# Side-chain swaps in a minibinder against Sarcotoxin II-1

The surface covered on Sarcotoxin II-1, from the flesh fly Sarcophaga peregrina, consisted mostly of β-strands, with patches of aromatic and aliphatic side chains set among charged ones. A 63-residue minibinder met it with one strand, one helix and their flanking loops. All structures and binding effects described here were computed, and none was tested by experiment.

Target sequence: QKLPVPIPPPSNPPVAVLQNSVATNSKGGQDVSVKLSATNLGNNHVQPIAEVFAEGNTKGGNVLRGATVGVQGHGLGASVTKTQTDTKIKGLDFQPQLSSSTLALQGDRLGASISRDVNRGVSDTFTKSVSANVFRNDNHNLDATVFRSDVRQNNGFNFQKTGGMLDYSHANGHGLNAGLTHFSGIGNQANVGGSSTLFKSNDGSLSLKANAGGSQWLSGPFSNQRDYNVGLSLTHHGCG

Starting binder sequence: QLYFPFSIHFEFRERSKIKVKKKDGESEKDIEDLLNFKEIYNAEQEVKQRLQRILNSSKELLQ

Structure prediction before any mutation:
């Protein structure tokens, strides 16, 4: 029902959403992350996006940091994300100093991105991808992605990655994914994964998720090598 | 607020012990390059999976 209304009051001020999570790590400790997101920066036609985030491990290691800025409206959007890790930990397995810059464009059923990943002193990777929402209804969502990466390693070992993945999600907080990647001159790798929301509080501010997955090399010098991972994460969010 | 998701593919982390089967015609340098590749790949995938979890959390918030 519509009433005659004077000029509406000004929009609410921006609201910050703080998100914290703790996740298991198979190499020890727990990964602790924080993300701060700004909301209500715009209006129904143009909504800016801004986020900053960081993650560390309770037993030390590299600190991952990043930010995203972007804009969306009318079923379209664009964003830029920059991330990096800051330090190496002496006496541990190699820990990369990875810097990533990503530009992404998103429509209702299609998306595209390009990214550049620099592993300081080690490699430089340029990736292009296209995604499509293949199927969607009230309970189910299926996305497909294809990508190509050109990898230049400083030691001269260069190669390309090409592949794709399918991402299924259910409205109840469950998902499955599978992918296949061809590494030029090396071989093919398949991966599968899944996740399930085990608990979500009534107001949605606290959630517990389980995840599991695996990978296997299907050809090349690493053929039949496999890896598996399982984990839990507990996430809390609220307005600050 | 609406989060605009990235469609970045990250390969699942591999934690298996690194080994290489020598193929006919491979030099010692070729094997070294493959072992270096695998070590680098595994380390990078660990970081990328952490990032994926952070980025996917915004998608969960929007639901």
């Amino acid at each position: 029902q519509k009433l005659p209304v004077p000029i509406p009051p000004p929009s609410n001020p921006p609201v910050a959403v703080l998100q914290n999570s703790v996740a298991t790590n198979s190499k020890g400790g727990q990964d602790v992350s924080v993300k701060l997101s700004a909301t209500n920066l715009g209006n129904n036609h143009v909504q800016p996006i801004a986020e900053v985030f960081a993650e560390g491990n309770t037993k030390g290691g590299n600190v991952l940091r990043g930010a995203t800025v972007g804009v969306q409206g009318h079923g379209l959007g664009a964003s830029v994300t920059k991330t990096q890790t800051d330090t190496k930990i002496k006496g541990l397995d190699f820990q990369p100093q990875l810097s990533s810059s990503t530009l992404a464009l998103q429509g209702d059923r299609l998306g595209a991105s390009i990214s550049r990943d620099v592993n300081r002193g080690v490699s430089d990777t340029f990736t292009k991808s296209v995604s499509a929402n293949v199927f969607r209804n009230d309970n189910h969502n299926l996305d497909a992605t294809v990508f190509r990466s050109d990898v230049r390693q400083n030691n001269g070992f260069n190669f390309q990655k090409t592949g794709g993945m399918l991402d299924y999600s259910h409205a109840n907080g469950h998902g499955l994914n599978a992918g296949l990647t061809h590494f030029s001159g090396i071989g093919n790798q398949a991966n599968v994964g899944g996740s399930s929301t085990l608990f979500k509080s009534n107001d949605g501010s606290l959630s517990l998720k389980a995840n599991a997955g695996g990978s296997q090399w299907l050809s090349g010098p690493f053929s039949n090598q496999r890896d598996y991972n399982v984990g839990l994460s507990l996430t809390h969010h609220g307005c600050g | 607020q609406l989060y605009f998701p990235f469609s970045i593919h990250f390969e699942f982390r591999e934690r298996s012990k690194i080994k290489v089967k020598k193929k006919d015609g491979e030099s010692e340098k070729d094997i070294e390059d493959l072992l270096n590749f695998k070590e680098i790949y595994n380390a990078e995938q660990e970081v990328k999976q952490r990032l994926q979890r952070i980025l996917n959390s915004s998608k969960e918030l929007l639901q």

Each round applied one or more swaps to the baseline, meaning the best design up to that point.

Round 1. F4N+F6Y+R15K+V20L was predicted to leave binding about the same. Binder Asn4 lost the phenylalanine's packing around target Ala78 and Leu105, Lys15 lost the arginine's salt bridge to target Asp227, and Leu20 let go of target Phe222. In a shifted pose, binder Tyr6 hydrogen-bonded to the backbone of target Arg120 and Gly121, perhaps offsetting those losses. The starting design remained the baseline.

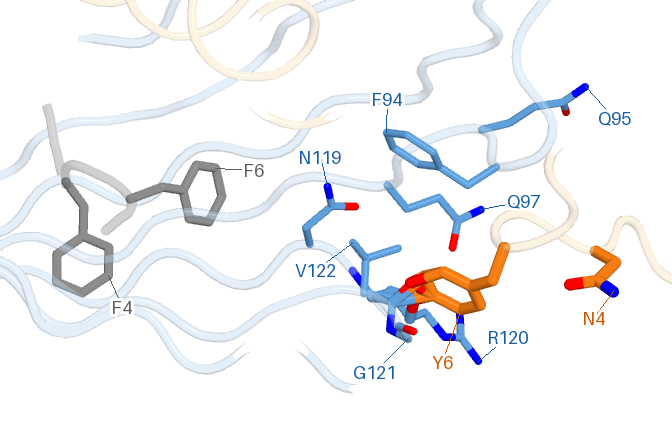
F6Y and F4N near target Arg120, Gly121 and Val122, with the old binder laid onto the new pose, old side chains gray, new ones orange and target residues blue. Dashes in these pictures mark polar contacts in a single prediction; a bond that most other predictions lack is treated as absent in the text.

Round 2. D33E was predicted to diminish binding and was dropped. This helix position packed against target Phe157 with either acid, and glutamate added only one methylene group. The pose shifted and distant contacts changed, but the local contacts did not explain the loss.

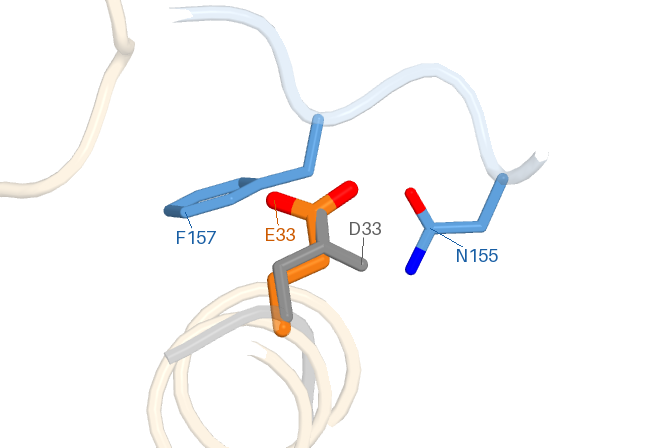
D33E beside target Asn155 and Phe157.

Round 3. With S7N+D33F+I40K+K59H, predicted binding diminished. The pose moved, and Asn7 in the binder strand hydrogen-bonded to target Thr145 and Asp167, where serine had made only glancing contact. Binder Phe33 stayed on target Phe157, Lys40 touched target Phe94 as well as Val122, and position 59 remained unengaged. No single swap could be blamed, and none was kept.

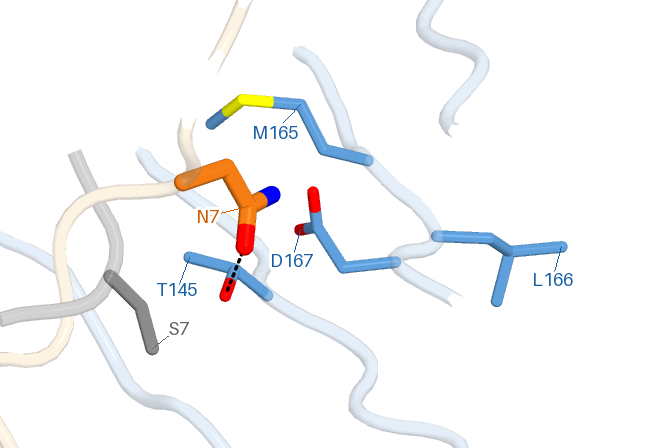
S7N near target Thr145, Met165 and Asp167, with the old binder overlaid on the new pose.

Round 4. L2I+E11N+R15K+N42D made little difference to modeled binding. Binder positions 11 and 15 gave up salt bridges to target Lys161 and Asp227, Ile2 left target Gln72, and Asp42 brought a like charge near target Asp227. These changes looked unfavorable, but new contacts at the binder's N-terminus in a shifted pose may have compensated. The baseline stood.

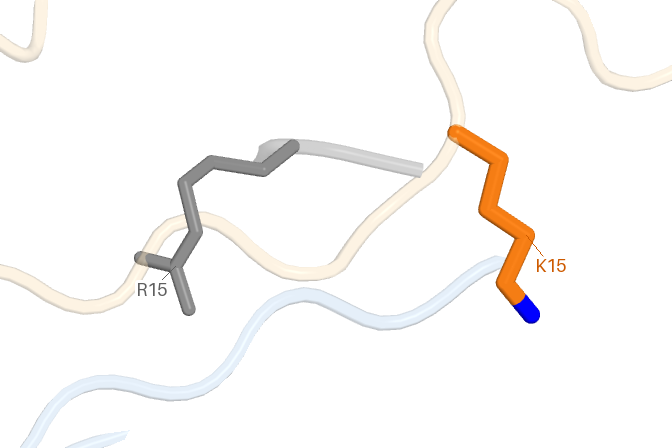
R15K with the old binder overlaid on the new pose and no target residue near enough to draw.

Round 5. Q1H+F37Y+K48Q was predicted to diminish binding and was set aside. In the baseline, binder Gln1 had no steady partner, Lys48 formed a salt bridge with target Asp117, and Phe37 sat among target Phe157, Phe159, Phe183, Ile186, Trp217 and Phe222. A hydroxyl in that oily pocket or the loss of the charge could have been costly, but the variant could not be placed reliably enough to tell.

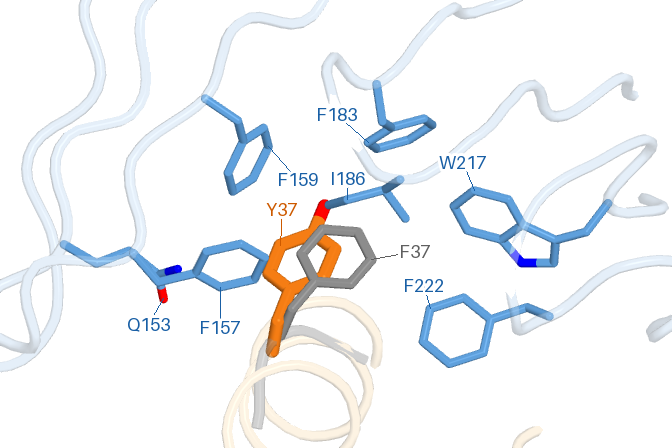
F37Y among target Phe157, Phe159, Phe183, Ile186, Trp217 and Phe222.

Round 6. F4Y+K23Y+D33M greatly diminished predicted binding. Binder Phe4 had lain against the target patch around Ala78 and Leu105, Asp33 had touched target Phe157, and Lys23 had lacked a lasting contact. The variant's pose was too uncertain to reveal a cause. It was discarded, as the earlier variants altering binder Asp33 had been.

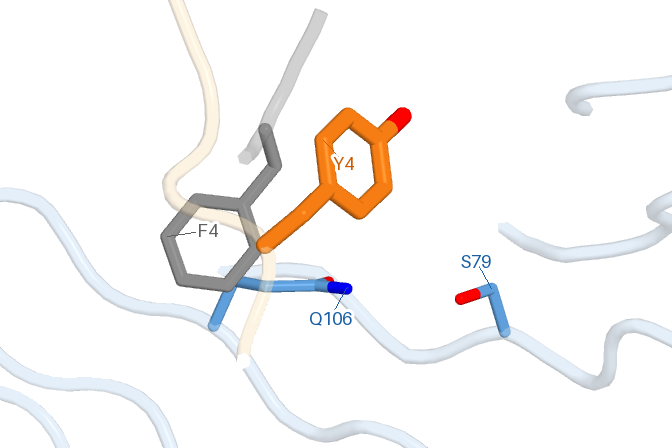
F4Y near target Ser79 and Gln106, with the old binder overlaid on the new pose.

Round 7. After R15L+Q49M+S58I, expected binding was essentially unchanged. Binder Leu15 traded the arginine's polar links for packing on target Leu92. Binder Ile58 rested against target Lys35 but lacked the serine's hydrogen bonds to it and to target Glu51, while position 49 still only grazed target Asn229. Nonpolar contact may have balanced the polar losses, and the baseline was retained.

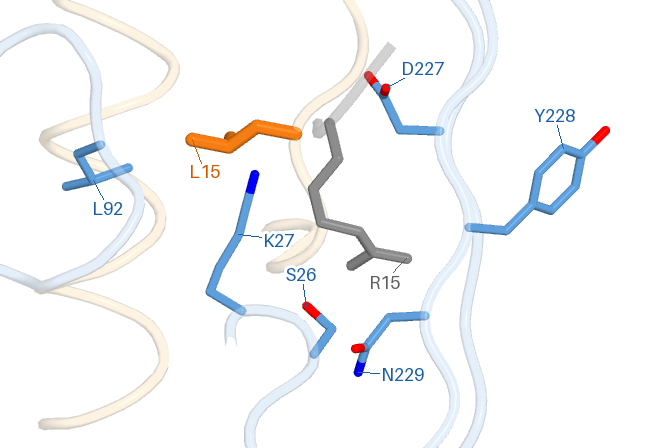
R15L with target Ser26, Leu92 and Asp227.

Round 8. F12E had no clear effect on predicted binding and was not kept. Binder Phe12 had packed on target Gly213, Gly214 and Asn229. The glutamate, in a shifted pose, instead made a backbone hydrogen bond with target Val230, a type of bond that needs no aromatic ring.

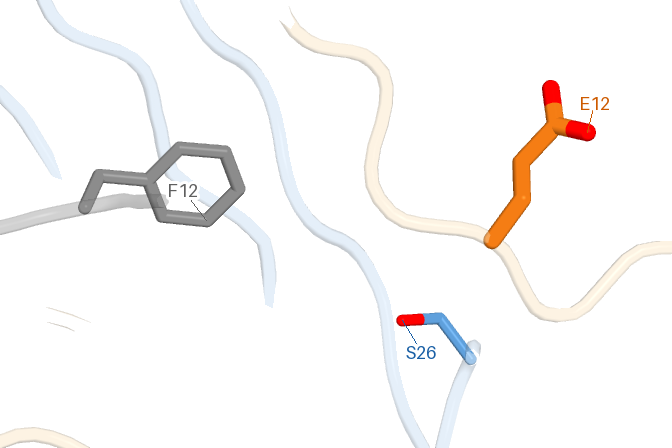
F12E near target Ser26, with the old binder overlaid on the new pose.

Round 9. F6Y+H9N+Y41Q was predicted to boost binding and became the baseline. The binder strand relocated: position 6 left target Thr102 to pack on target Asn20 and pair, backbone to backbone, with target His236. Position 9 left target Phe147 and Met165 to pair with target Val22 and Thr24. On the helix, Gln41 only brushed the surface where tyrosine had packed on target Phe183 and hydrogen-bonded to target Gln189. The gain probably came from the new strand pairing, which satisfies backbone donors and acceptors on both chains, though no swap could be credited alone.

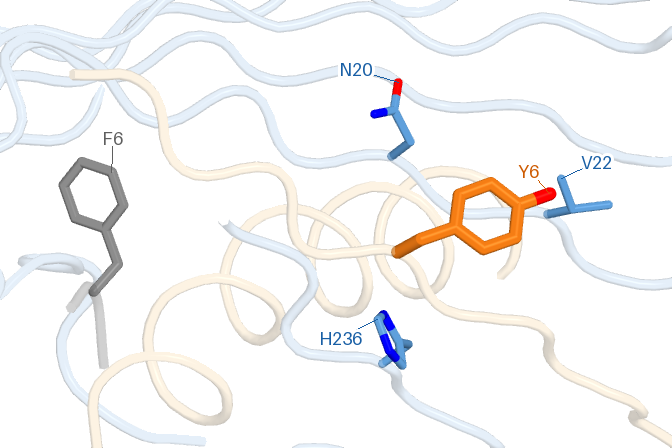
F6Y near target Asn20, Val22 and His236, with the old binder overlaid on the new pose.

Round 10. L2F+N9Y+V20I+L61A left modeled binding level with the new baseline and was not adopted. Binder Tyr9 preserved the pairing with target Val22 and Thr24, although the hydrogen bond to target Ser233 became a packing contact. Binder Phe2 and Ile20 stayed on target Ala16 and Phe222, respectively. Binder Ala61 exchanged the leucine's packing for backbone hydrogen bonds to target His237 and Gly238.

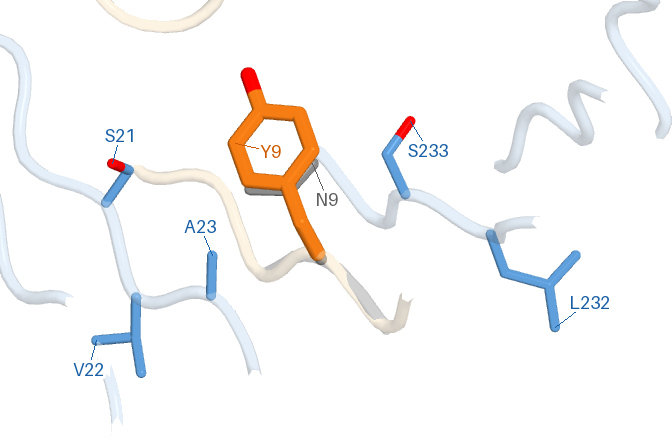
N9Y beside target Ser21, Val22, Ala23 and Ser233.

Round 11. E26Y gave a slight boost to predicted binding and was carried forward. The glutamate in this binder loop had no stable partner, whereas tyrosine packed against target Pro221. Aromatic faces sit well on proline rings, which plausibly explained the small gain from this lone swap.

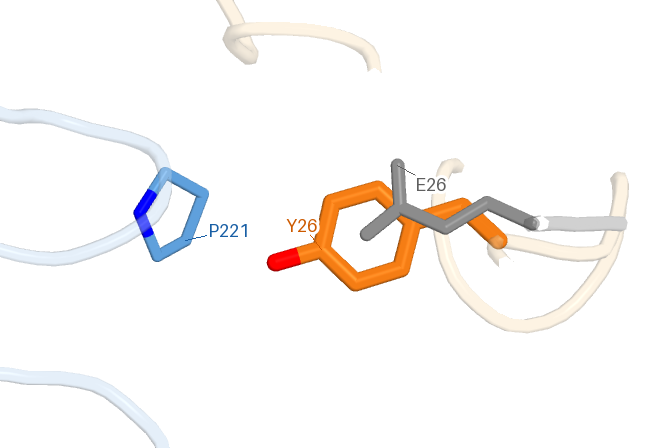
E26Y beside target Pro221.

Round 12. N9H+E14F+K17P+S57Q was predicted to boost binding slightly, making it the baseline. Binder Phe14 kept the backbone pairing with target Tyr228 and added packing against it. Binder Gln57 packed on target Gln19, which serine had hydrogen-bonded, and reached target Ser21, while position 17 still hardly met target Gln225. The added packing may have helped, but the swaps were not separated. The restored binder His9 still paired with target Val22 and Thr24, so that arrangement did not require asparagine.

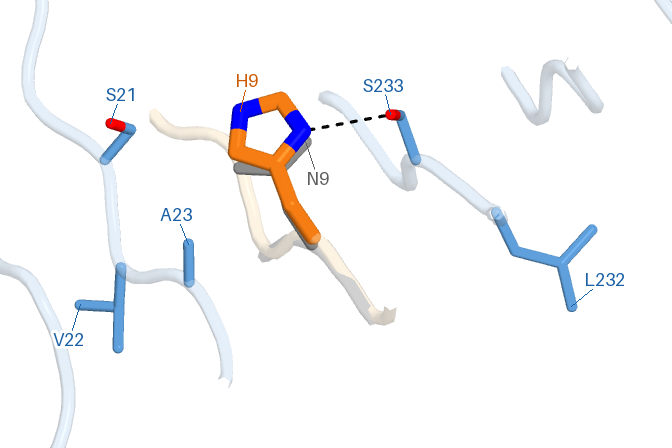
N9H beside target Val22, Ala23 and Ser233.

Round 13. Y3L was predicted neither to boost nor to diminish binding, so tyrosine stayed. In the binder's N-terminal loop, both residues paired with the backbone of target Ala16 and Leu18 and touched target Cys239. Leucine added packing on target Val15 and Val17, but its neighbors lost backbone bonds to target Gly238 and Gly240, possibly an even trade.

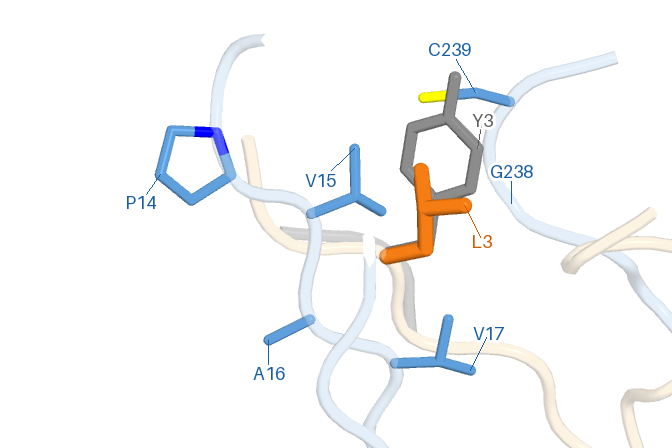
Y3L among target Val15, Ala16, Val17 and Cys239.

Round 14. With H9F, computed binding held steady and the baseline was unchanged. Binder Phe9 lost the histidine's hydrogen bond to target Ser233 but packed on target Ser21, Ala23 and Ser233. Pairing with target Val22 and Thr24 had now appeared with asparagine, tyrosine, histidine and phenylalanine, suggesting that the backbone mattered most here.

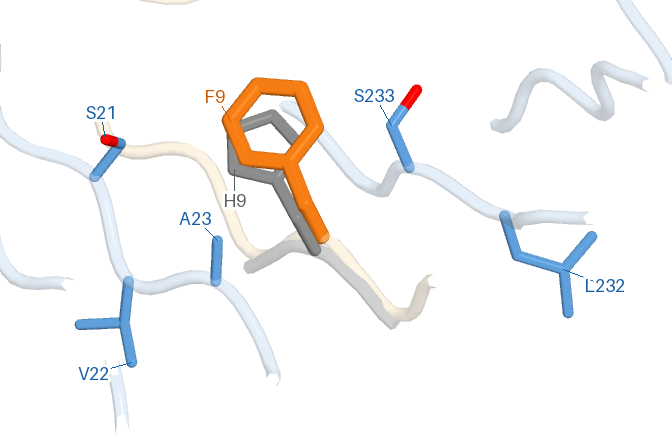
H9F beside target Ser21, Ala23 and Ser233.

Round 15. V47I+L51N+L62F scarcely altered predicted binding and was not carried forward. On the binder helix, Ile47 kept target Leu98 and added target Thr85. Binder Asn51 gave up the leucine's packing on target Phe53 and Thr83 but touched target Leu64 and hydrogen-bonded to target Thr85, which may have made its polar amide tolerable. In the binder's tail, position 62 moved from target Ile7 to target Val17.

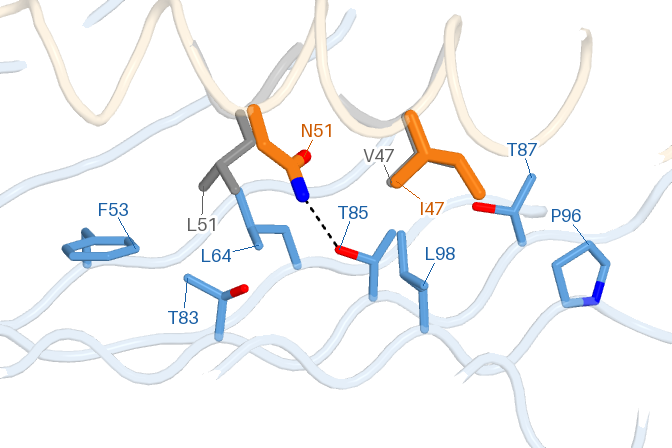
V47I and L51N near target Phe53, Leu64, Thr85 and Leu98.

Round 16. S7Y+I8N+E11H was predicted to diminish binding and was dropped. Binder Ser7 had hydrogen-bonded to target Gln19 and Thr235 while pairing with target Asn20 and Val22, and the bulkier tyrosine lost these bonds. Binder Asn8 replaced the isoleucine's backbone pairing to target Leu234 with other hydrogen bonds, and His11 gained pairing with target Ser26. Disturbed strand pairing was a likely cause, though each swap's share was unknown.

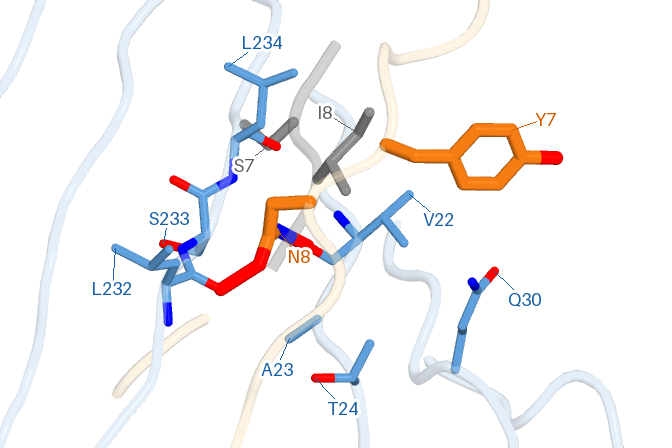
I8N and S7Y near target Val22, Gln30, Leu232, Ser233 and Leu234.

Round 17. R15K left expected binding much as it was, and arginine was retained. Binder Lys15 still packed on target Asp227 but no longer formed the salt bridge. Like the earlier swaps at this position, it suggested that the bridge contributed little.

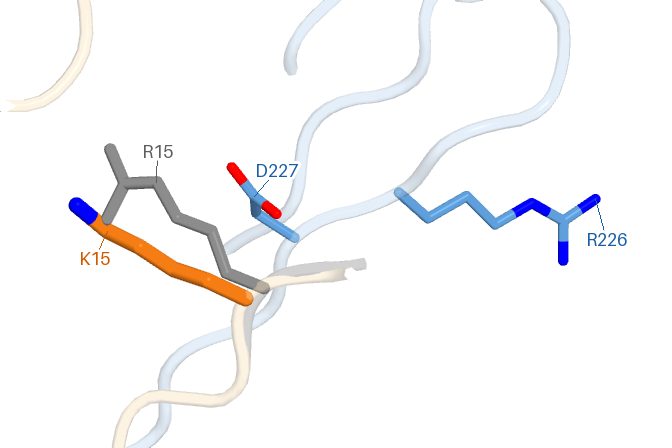
R15K beside target Arg226 and Asp227.

The best design was the baseline from round 12, predicted to bind far better than the start. It carried F6Y+E14F+K17P+E26Y+Y41Q+S57Q, with position 9 back at histidine.

Final binder sequence: QLYFPYSIHFEFRFRSPIKVKKKDGYSEKDIEDLLNFKEIQNAEQEVKQRLQRILNQSKELLQ

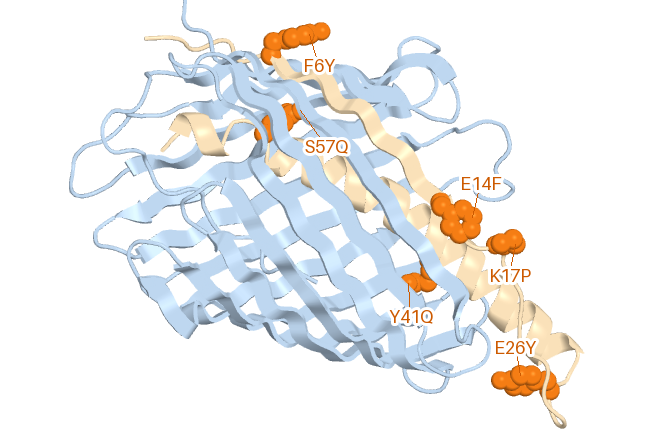
The whole final complex, with the target pale blue, the binder pale orange and side chains that differ from the start as orange spheres.

The predictions favored a binder whose N-terminal loop and strand paired with two target stretches, roughly Val15 to Thr24 and Arg226 to Gly240. Within that binder segment, position 7 suited a small hydrogen-bonding serine, positions 6 and 14 carried aromatic rings that added packing, and positions 3, 9 and 15 tolerated alternatives. An aromatic ring at binder position 26, against target Pro221, brought a slight predicted gain.

On the helix, the favored design placed Phe37 in the target's aromatic pocket and nonpolar Ile54 and Leu55 on target Phe53. Binder Lys48 met target Asp117, and binder Arg50 and Arg53 met target Glu55, although none of these helix roles was tested alone. The predictions argued against replacing binder Asp33, even with glutamate. More tentatively, because the swaps came in groups, they disfavored adding a hydroxyl at position 37, removing the charge at 48, or disturbing the backbone pairing at 7 and 8.